# Mutating a minibinder against an aminotransferase domain protein

The target is an aminotransferase class I/class II large domain-containing protein from Pseudomonadota.

Target sequence: MYPPPPPPALAAATRSALAVARRETWRRAHLAELVARFRTGAERLGLPLMASATPIQPLLVGDAARAMTLGARLLEAGYWVTPIRPPTVPAGTARLRITLCATHTPAQVDGLLEALSRCWDEGE

Starting binder sequence: WTPEQALRWSYDQILKELGVDPNSKKAEKFFKEIKQDFKNNGLKSIEDAGEFMKETAIYIAAKFQ

Co-folded model of the target and the binder:
């Protein structure tokens, strides 16, 4: 007996993911380079990035209210990040979910790092 | 379906499209990292798994090219 078919929304999302993955191979190397650029820049700035094997980069904030404030300030600067806070994650481990995409440029990654550095220092 | 089953199914479809054996040692090791990243980003639902895979598919392709 074969397992049931996947939920329709999952199947649709997976078809979309496959279409994205099949684009020109330079996009694959480009995204990997953007991720490396972001992580190297964040390390140089002393930002506490959590371990990540994907383009989705969790930045550890700790305090939920601070994560919300940082998220709002980054949005005002034009950068879409998602604060993640209790109950979704344990208390005291609130973080920002930062997603890098193949459509970004190195300048946009640098701009994000500058905005993070500014907001991190000011929003404490 | 569980969120882990959804992640695995979608991952397998992507690797299959790339001509990669999803049961290879490299593929199994990387899937464990993907599960950890999913959890670390507070993702929990089947809907989250689909969106996560949309965001990560190019990077998965890069890993196996």
């Amino acid at each position: 007996m074969y397992p049931p078919p996947p939920p329709p929304a999952l199947a649709a999302a997976t078809r979309s993911a496959l279409a994205v993955a099949r684009r020109e191979t330079w996009r694959r190397a480009h995204l990997a380079e953007l991720v490396a650029r972001f992580r190297t820049g964040a390390e140089r700035l002393g930002l506490p990035l959590m371990a990540s094997a994907t383009p989705i980069q969790p930045l550890l904030v700790g305090d939920a209210a601070r994560a919300m404030t940082l998220g709002a300030r980054l949005l005002e600067a034009g950068y879409w990040v998602t604060p993640i806070r209790p109950p979704t994650v344990p208390a005291g481990t609130a973080r920002l979910r930062i997603t890098l995409c193949a459509t970004h440029t190195p300048a946009q990654v640098d701009g994000l790092l500058e905005a993070l550095s500014r907001c991190w220092d000011e929003g404490e | 379906w569980t969120p882990e089953q959804a992640l695995r199914w979608s991952y397998d479809q992507i690797l299959k499209e790339l001509g990669v054996d999803p049961n290879s040692k490299k593929a199994e090791k990387f899937f464990k990292e993907i599960k950890q990243d999913f959890k670390n980003n507070g993702l929990k639902s089947i809907e989250d798994a689909g969106e996560f895979m949309k965001e990560t598919a190019i990077y998965i392709a890069a890993k196996f090219q």

All structures and binding effects here are model predictions, so experiments might show something different.

1. The binder mutant W1F+A61I+Q65W is a far poorer predicted binder than the starting design. Originally, binder W1 lies against target P5, P6, P7 and L10, while binder A61 and Q65 meet target R28, Q65 with a hydrogen bond. The mutant cannot be placed reliably on the target. A smaller ring against the prolines or crowding around R28 could be responsible, and the starting sequence remains the working design.

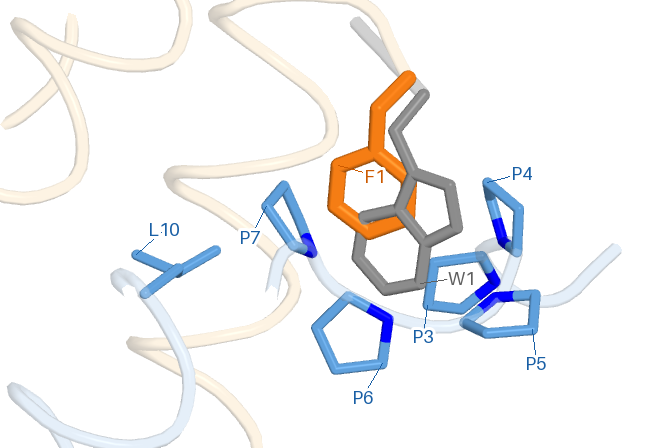
W1F beside target P3 to P7 and L10, with the old side chain in gray, the new one in orange and target residues in blue. The close-ups each come from a single predicted structure, whose polar contacts are dashed; the discussion ignores those that don't recur across predictions.

2. With L43Y, computed binding goes up. This binder position lies in the loop between helices 2 and 3, where leucine only grazes target R97. Tyrosine rests against both R97 and target I56, although binder K54 loses touch with target S16. The longer, flat side chain probably helps by reaching the isoleucine and covering part of the arginine. L43Y joins the working design.

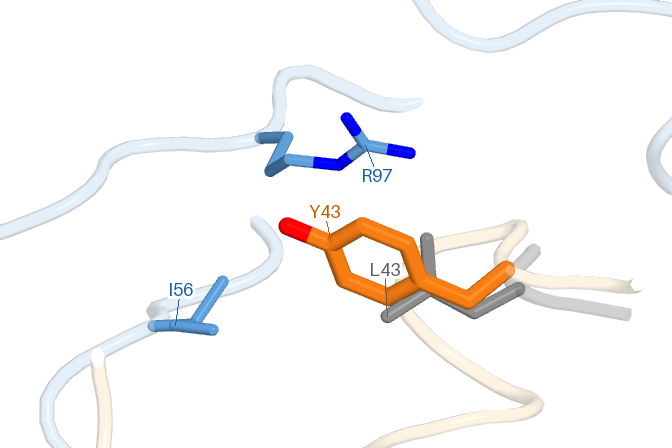
L43Y beside target I56 and R97.

3. S10V+E17A+Y43L sends computed binding sharply down, leaving no dependable model of the complex. On binder helix 1, valine cannot make the side-chain hydrogen bond from S10 to target T14, and alanine cannot form the salt bridge from E17 to target R22. Y43L also undoes the previous gain. Any of these may contribute, and none is kept.

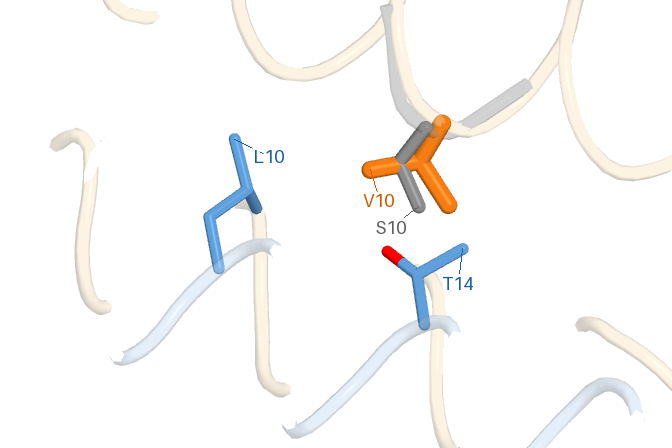
S10V with target L10 and T14.

4. N40D+Y59L+A62Y is a better predicted binder. On binder helix 2, D40 retains the contact with target M50 and the backbone hydrogen bond to target R95. On helix 3, L59 still meets target L31, A32, T54 and P55 but gives up V35 and A53, while Y62 extends beyond target R28 to A29 and A32. That wider coverage of the target helix is a plausible source of the gain, though no mutation is isolated. All three are carried forward.

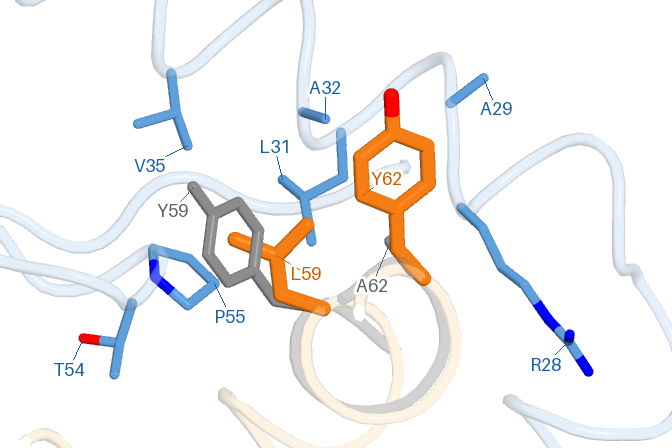
Y59L and A62Y among target R28, A29, L31, A32, V35, T54 and P55.

5. Computed binding goes down with A57D+L59Y+A61P. These helix 3 positions keep their target partners, and binder Y59 even regains target V35, but binder Y43 slips off target I56. Aspartate puts a charge against nonpolar target A17, and proline removes a backbone hydrogen bond donor from the helix, so either may be costly. The working design stays as it is.

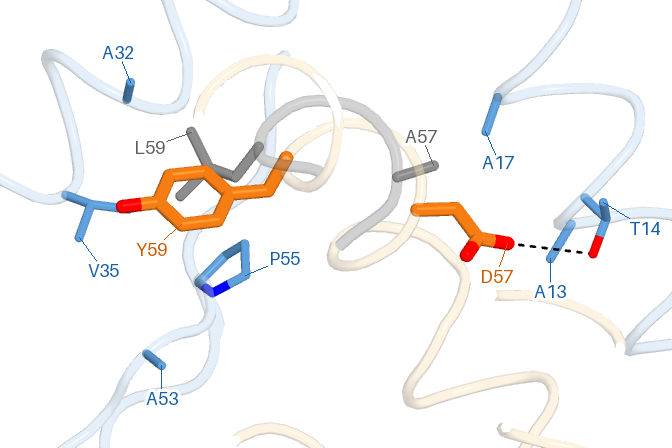
L59Y and A57D near target A13, T14, A17, A32, V35, A53 and P55.

6. W9L+L59I+A61W makes a much poorer predicted binder and is dropped. On helix 1, binder W9 spans target P6, L10, A11 and T14, whereas leucine reaches only P6. Binder I59 loses target T54. The new W61 adds target L18, A21 and R22, but nearby binder I58 loses target V20 and R27. The added surface apparently cannot make up for the disturbed packing.

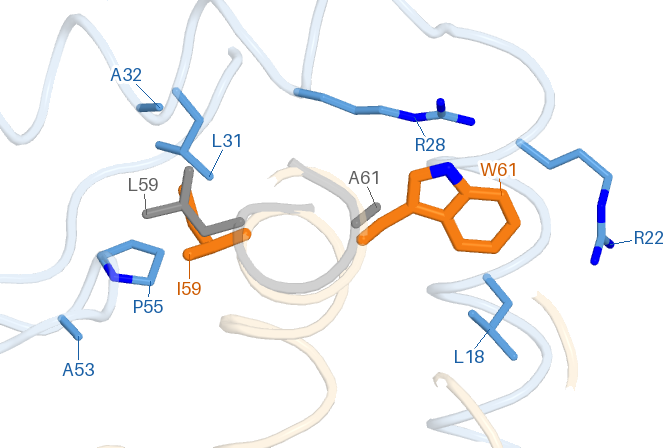
L59I and A61W with target L18, R22, R28, L31, A32, A53 and P55.

7. For N41Q+Y43E+F52V, computed binding falls steeply. Binder N41, on helix 2, lies against target I56, P58 and R97 and hydrogen-bonds to the backbone of I56; glutamine keeps only the packing against I56. Binder E43 forms a salt bridge with R97 but leaves I56, and V52 on helix 3 hardly reaches it. Every mutation erodes contact with this target isoleucine, suggesting that a charge pair is no substitute for enclosing it. None is retained.

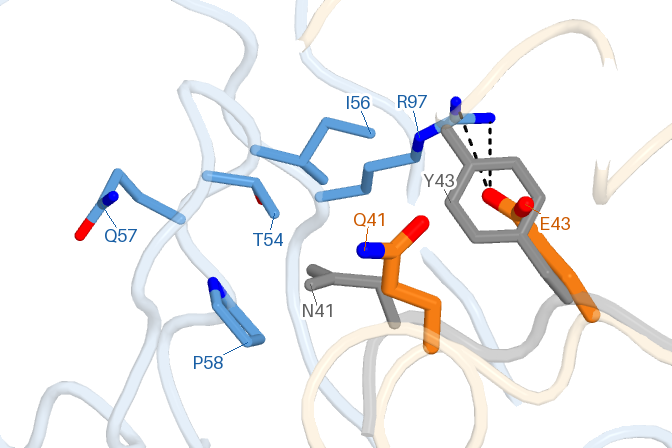
N41Q and Y43E near target T54, I56, Q57, P58 and R97.

8. I14F+Y43F+K54N leaves computed binding about the same. On helix 1, binder F14 settles against target A17, L18 and A21, and on helix 3, N54 hydrogen-bonds to target S16 and the backbone of A13 and A17. Binder F43 keeps target I56 and R97, hinting that the ring matters more than the hydroxyl. Losses elsewhere, including the hydrogen bond from binder N41 to target I56, may offset the gains. The working design is unchanged.

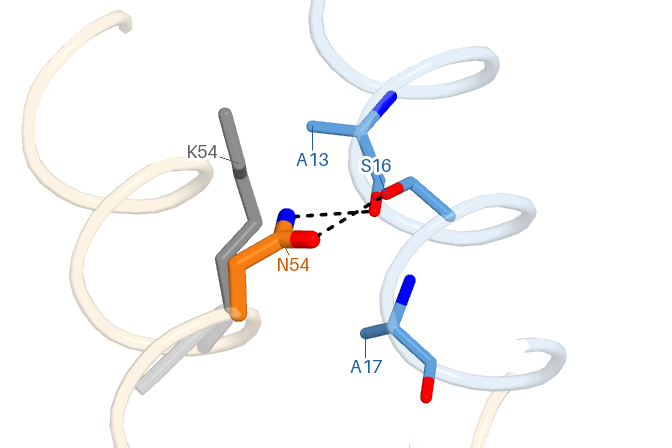
K54N beside target A13, S16 and A17.

9. D40W+N41Y+A49W is a far poorer predicted binder and is set aside. Binder W40 leaves target M50 to lie against I56, P58, R95 and R97, while Y41 loses target P58 and the hydrogen bond to the I56 backbone. Binder Y43 also loses I56. On helix 3, W49 gains a firmer contact with target L10. The large rings at 40 and 41 seem to disrupt an arrangement that smaller polar residues fit well.

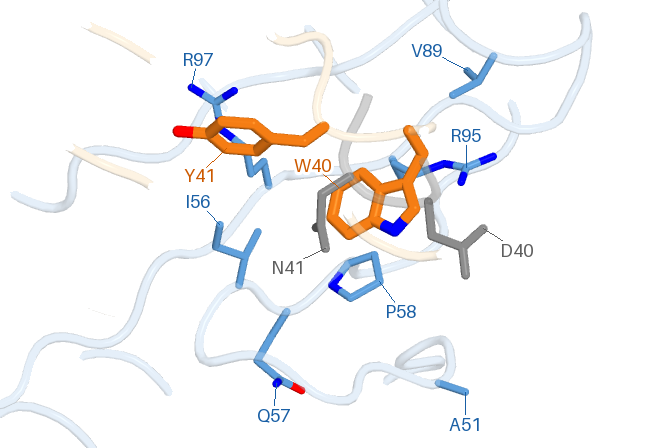
D40W and N41Y among target A51, I56, Q57, P58, V89, R95 and R97.

10. Computed binding drops a long way with D37F+I58V+A61I, and no trustworthy complex emerges. In the working design, D37 on binder helix 2 hydrogen-bonds to target S52 and the backbone of A53 and T54, which a phenyl ring cannot do. The other mutations shorten binder I58 and enlarge A61, both next to target R28. The lost hydrogen bonds are a likely cause, though not a proven one, and the mutant is discarded.

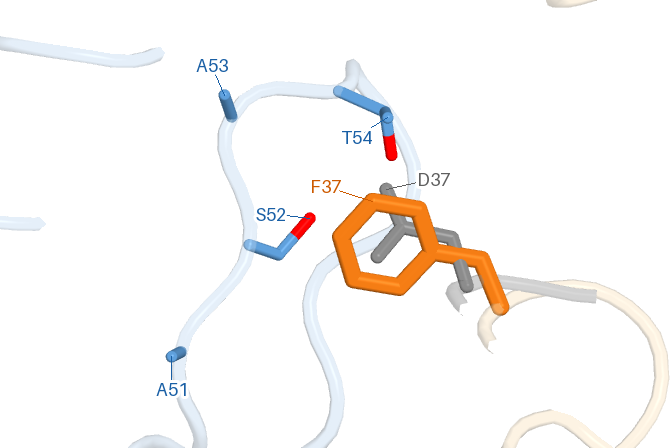
D37F beside target A51, S52, A53 and T54.

11. W1E+W9Y+Y43E gives a much poorer predicted binder, with no reliable placement, and is not kept. Glutamate replaces two binder aromatics: W1, which covers target P4 to P7 and L10, and Y43, which covers target I56 and R97. A short, charged side chain is probably ill suited to such packing. The share of W9Y cannot be read from this combination.

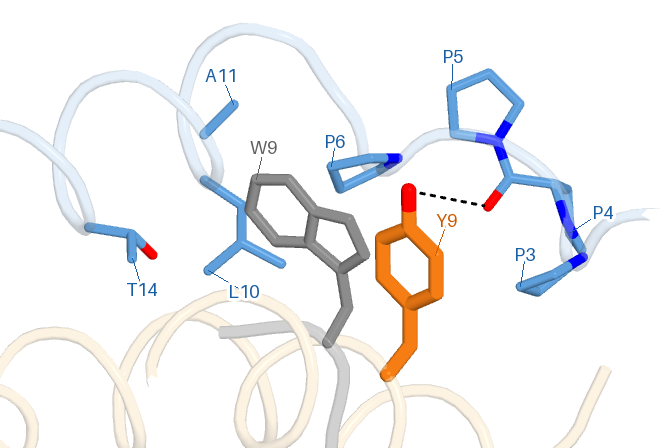
W9Y near target P3 to P6, L10, A11 and T14.

12. W9Y alone makes essentially no difference to computed binding. Tyrosine keeps target P6, L10 and T14 and gives up A11, preserving much more of the tryptophan's footprint than leucine does in mutant 6. This points to one or both glutamates as the main problem in mutant 11. The working design keeps W9.

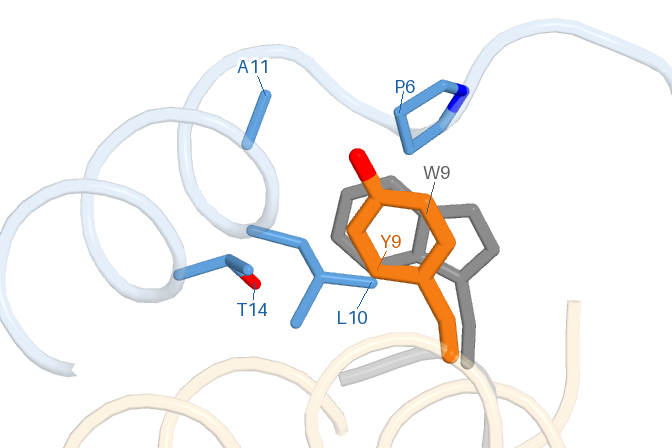
W9Y with target P6, L10, A11 and T14.

13. With E55L+A57P+L59F, computed binding goes down. On helix 3, binder L55 keeps target I56 and T99, P57 adds target V20 and A21, and F59 adds target V35 and A53. However, binder T56 loses target P55, and binder Q65 loses its hydrogen bond to target R28. Proline may be distorting the helix, and position 59 may favor leucine over a ring. These mutations are left behind.

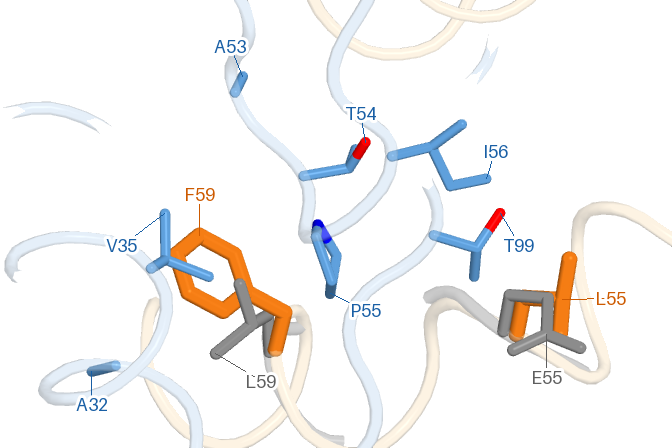
L59F and E55L among target A32, V35, A53, T54, P55, I56 and T99.

14. E55Q+T56S+I58L yields a better predicted binder and becomes the working design. The local contacts on helix 3 do not explain why: Q55 keeps target I56 and T99, S56 retains only target T54, and L58 keeps target V20, R27, R28 and L31 but loses A21. Elsewhere, binder W1 gains a hydrogen bond to the backbone of target P5, and binder S10 and I14 gain packing against target T14 and A17, respectively. Removing two beta-branched residues may let the helices settle more comfortably.

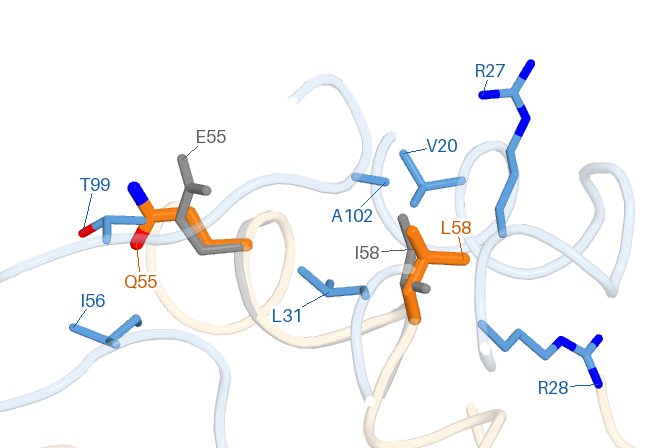
I58L and E55Q with target V20, R27, R28, L31, I56, T99 and A102.

15. D37K brings computed binding far down and is rejected. Aspartate's hydrogen bonds to target S52, A53 and T54 disappear, and lysine finds no stable partner. The binder shifts: its D40 leaves target M50 and R95, while its L58 and A61 meet target E24. This single mutation shows the importance of position 37, probably because a short carboxylate accepts hydrogen bonds from the target loop as neither lysine nor phenylalanine can.

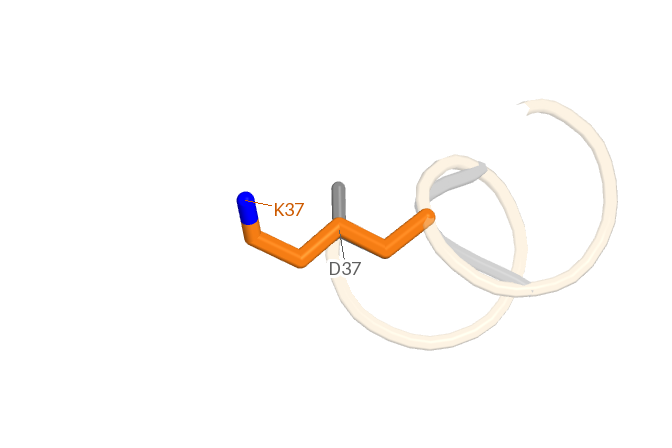
D37K, with the old binder overlaid on the new pose and no target residue near enough to draw.

16. W9Y+S10I+E33K is a far poorer predicted binder, without a credible bound arrangement, so the working design stands. W9Y is tolerated alone in mutant 12, and binder E33 on helix 2 only brushes target A53. Suspicion falls on S10I, which, like S10V, replaces the hydroxyl that bonds to target T14 with a branched hydrocarbon. The charge reversal at 33 could also contribute.

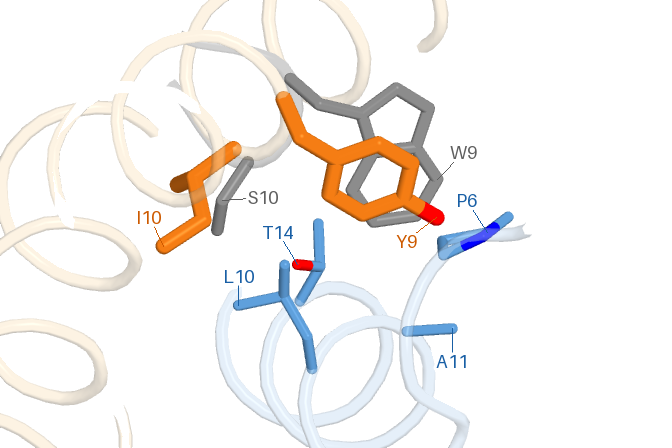
W9Y and S10I beside target P6, L10, A11 and T14.

17. A large fall in computed binding follows A6M+I14T+L58F, which is not adopted. Binder F58 adds target A21 and A102, and M6 still meets target L10, but the threonine at binder position 14 loses target A17. Binder W1 and W9 both come off target L10, and S10 loses its hydrogen bond to target T14. Extra bulk at 6 or 58 may be levering helix 1 out of place.

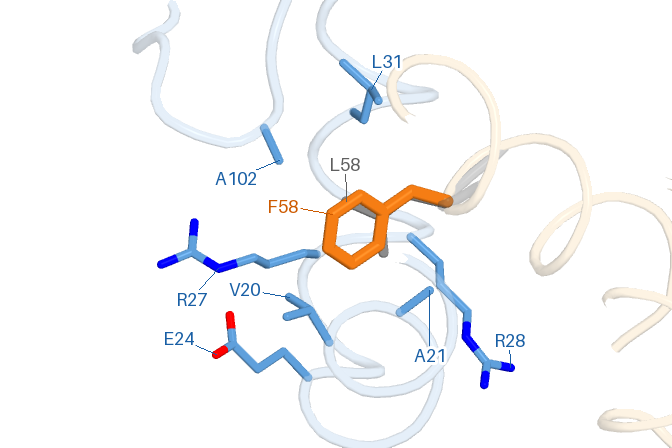
L58F among target V20, A21, E24, R27, R28, L31 and A102.

18. S10H+I14W+G50F is a poorer predicted binder than the working design. Binder H10 touches target T14 and L18 without serine's hydrogen bond, W14 trades target A17 for A21 and R22, and F50 on helix 3 moves against target L10. Meanwhile, binder W1 loses target P7, L10 and its hydrogen bond to P5. The larger residues appear to gain their contacts at the expense of the binder's N terminus.

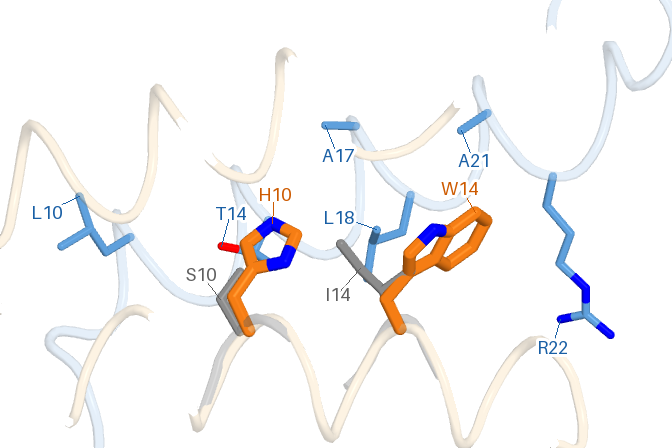
I14W and S10H near target L10, T14, A17, L18, A21 and R22.

The best design overall is mutant 14, which carries N40D+L43Y+E55Q+T56S+I58L+Y59L+A62Y. It is a far better predicted binder than the start, and its interface is modelled with confidence.

Final binder sequence: WTPEQALRWSYDQILKELGVDPNSKKAEKFFKEIKQDFKDNGYKSIEDAGEFMKQSALLIAYKFQ

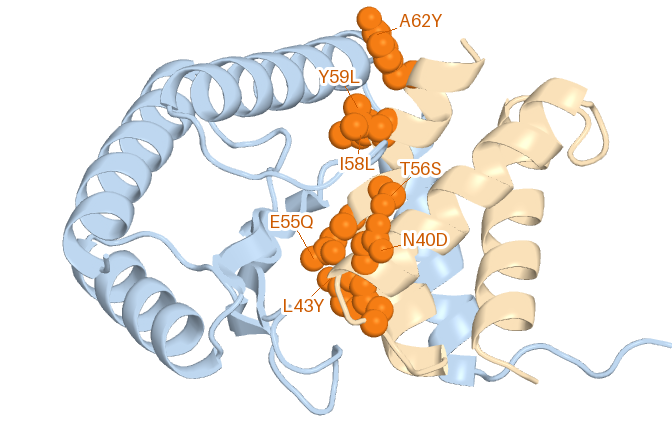
The whole final complex, with the target in pale blue, the binder in pale orange and side chains that differ from the start as orange spheres.

Against this target, the predictions most clearly favor aspartate at binder position 37, hydrogen-bonding to the target loop from S52 to T54, and an aromatic ring at 43, covering target I56 and R97. Single mutations support both. Combined mutations suggest keeping binder N41 and F52 around I56 as well.

At the binder's N-terminal end, they favor W1 against the target prolines, tryptophan or tyrosine at 9 over target L10, and a small hydrogen-bonding serine at 10 facing target T14, with binder E17 paired to target R22. On helix 3, the preferred combination is Q55 and S56, leucines at 58 and 59 around target L31, and Y62 across target R28, A29 and A32, though their individual contributions are unresolved.

The predictions argue against lysine or phenylalanine at 37 and, less directly, against glutamate at 1 or 43, proline in helix 3, and bulkier residues at 10, 40, 41 or 61. Larger side chains often add contacts while computed binding goes down, so extra packing looks worthwhile only where the main hydrogen bonds and aromatic contacts survive.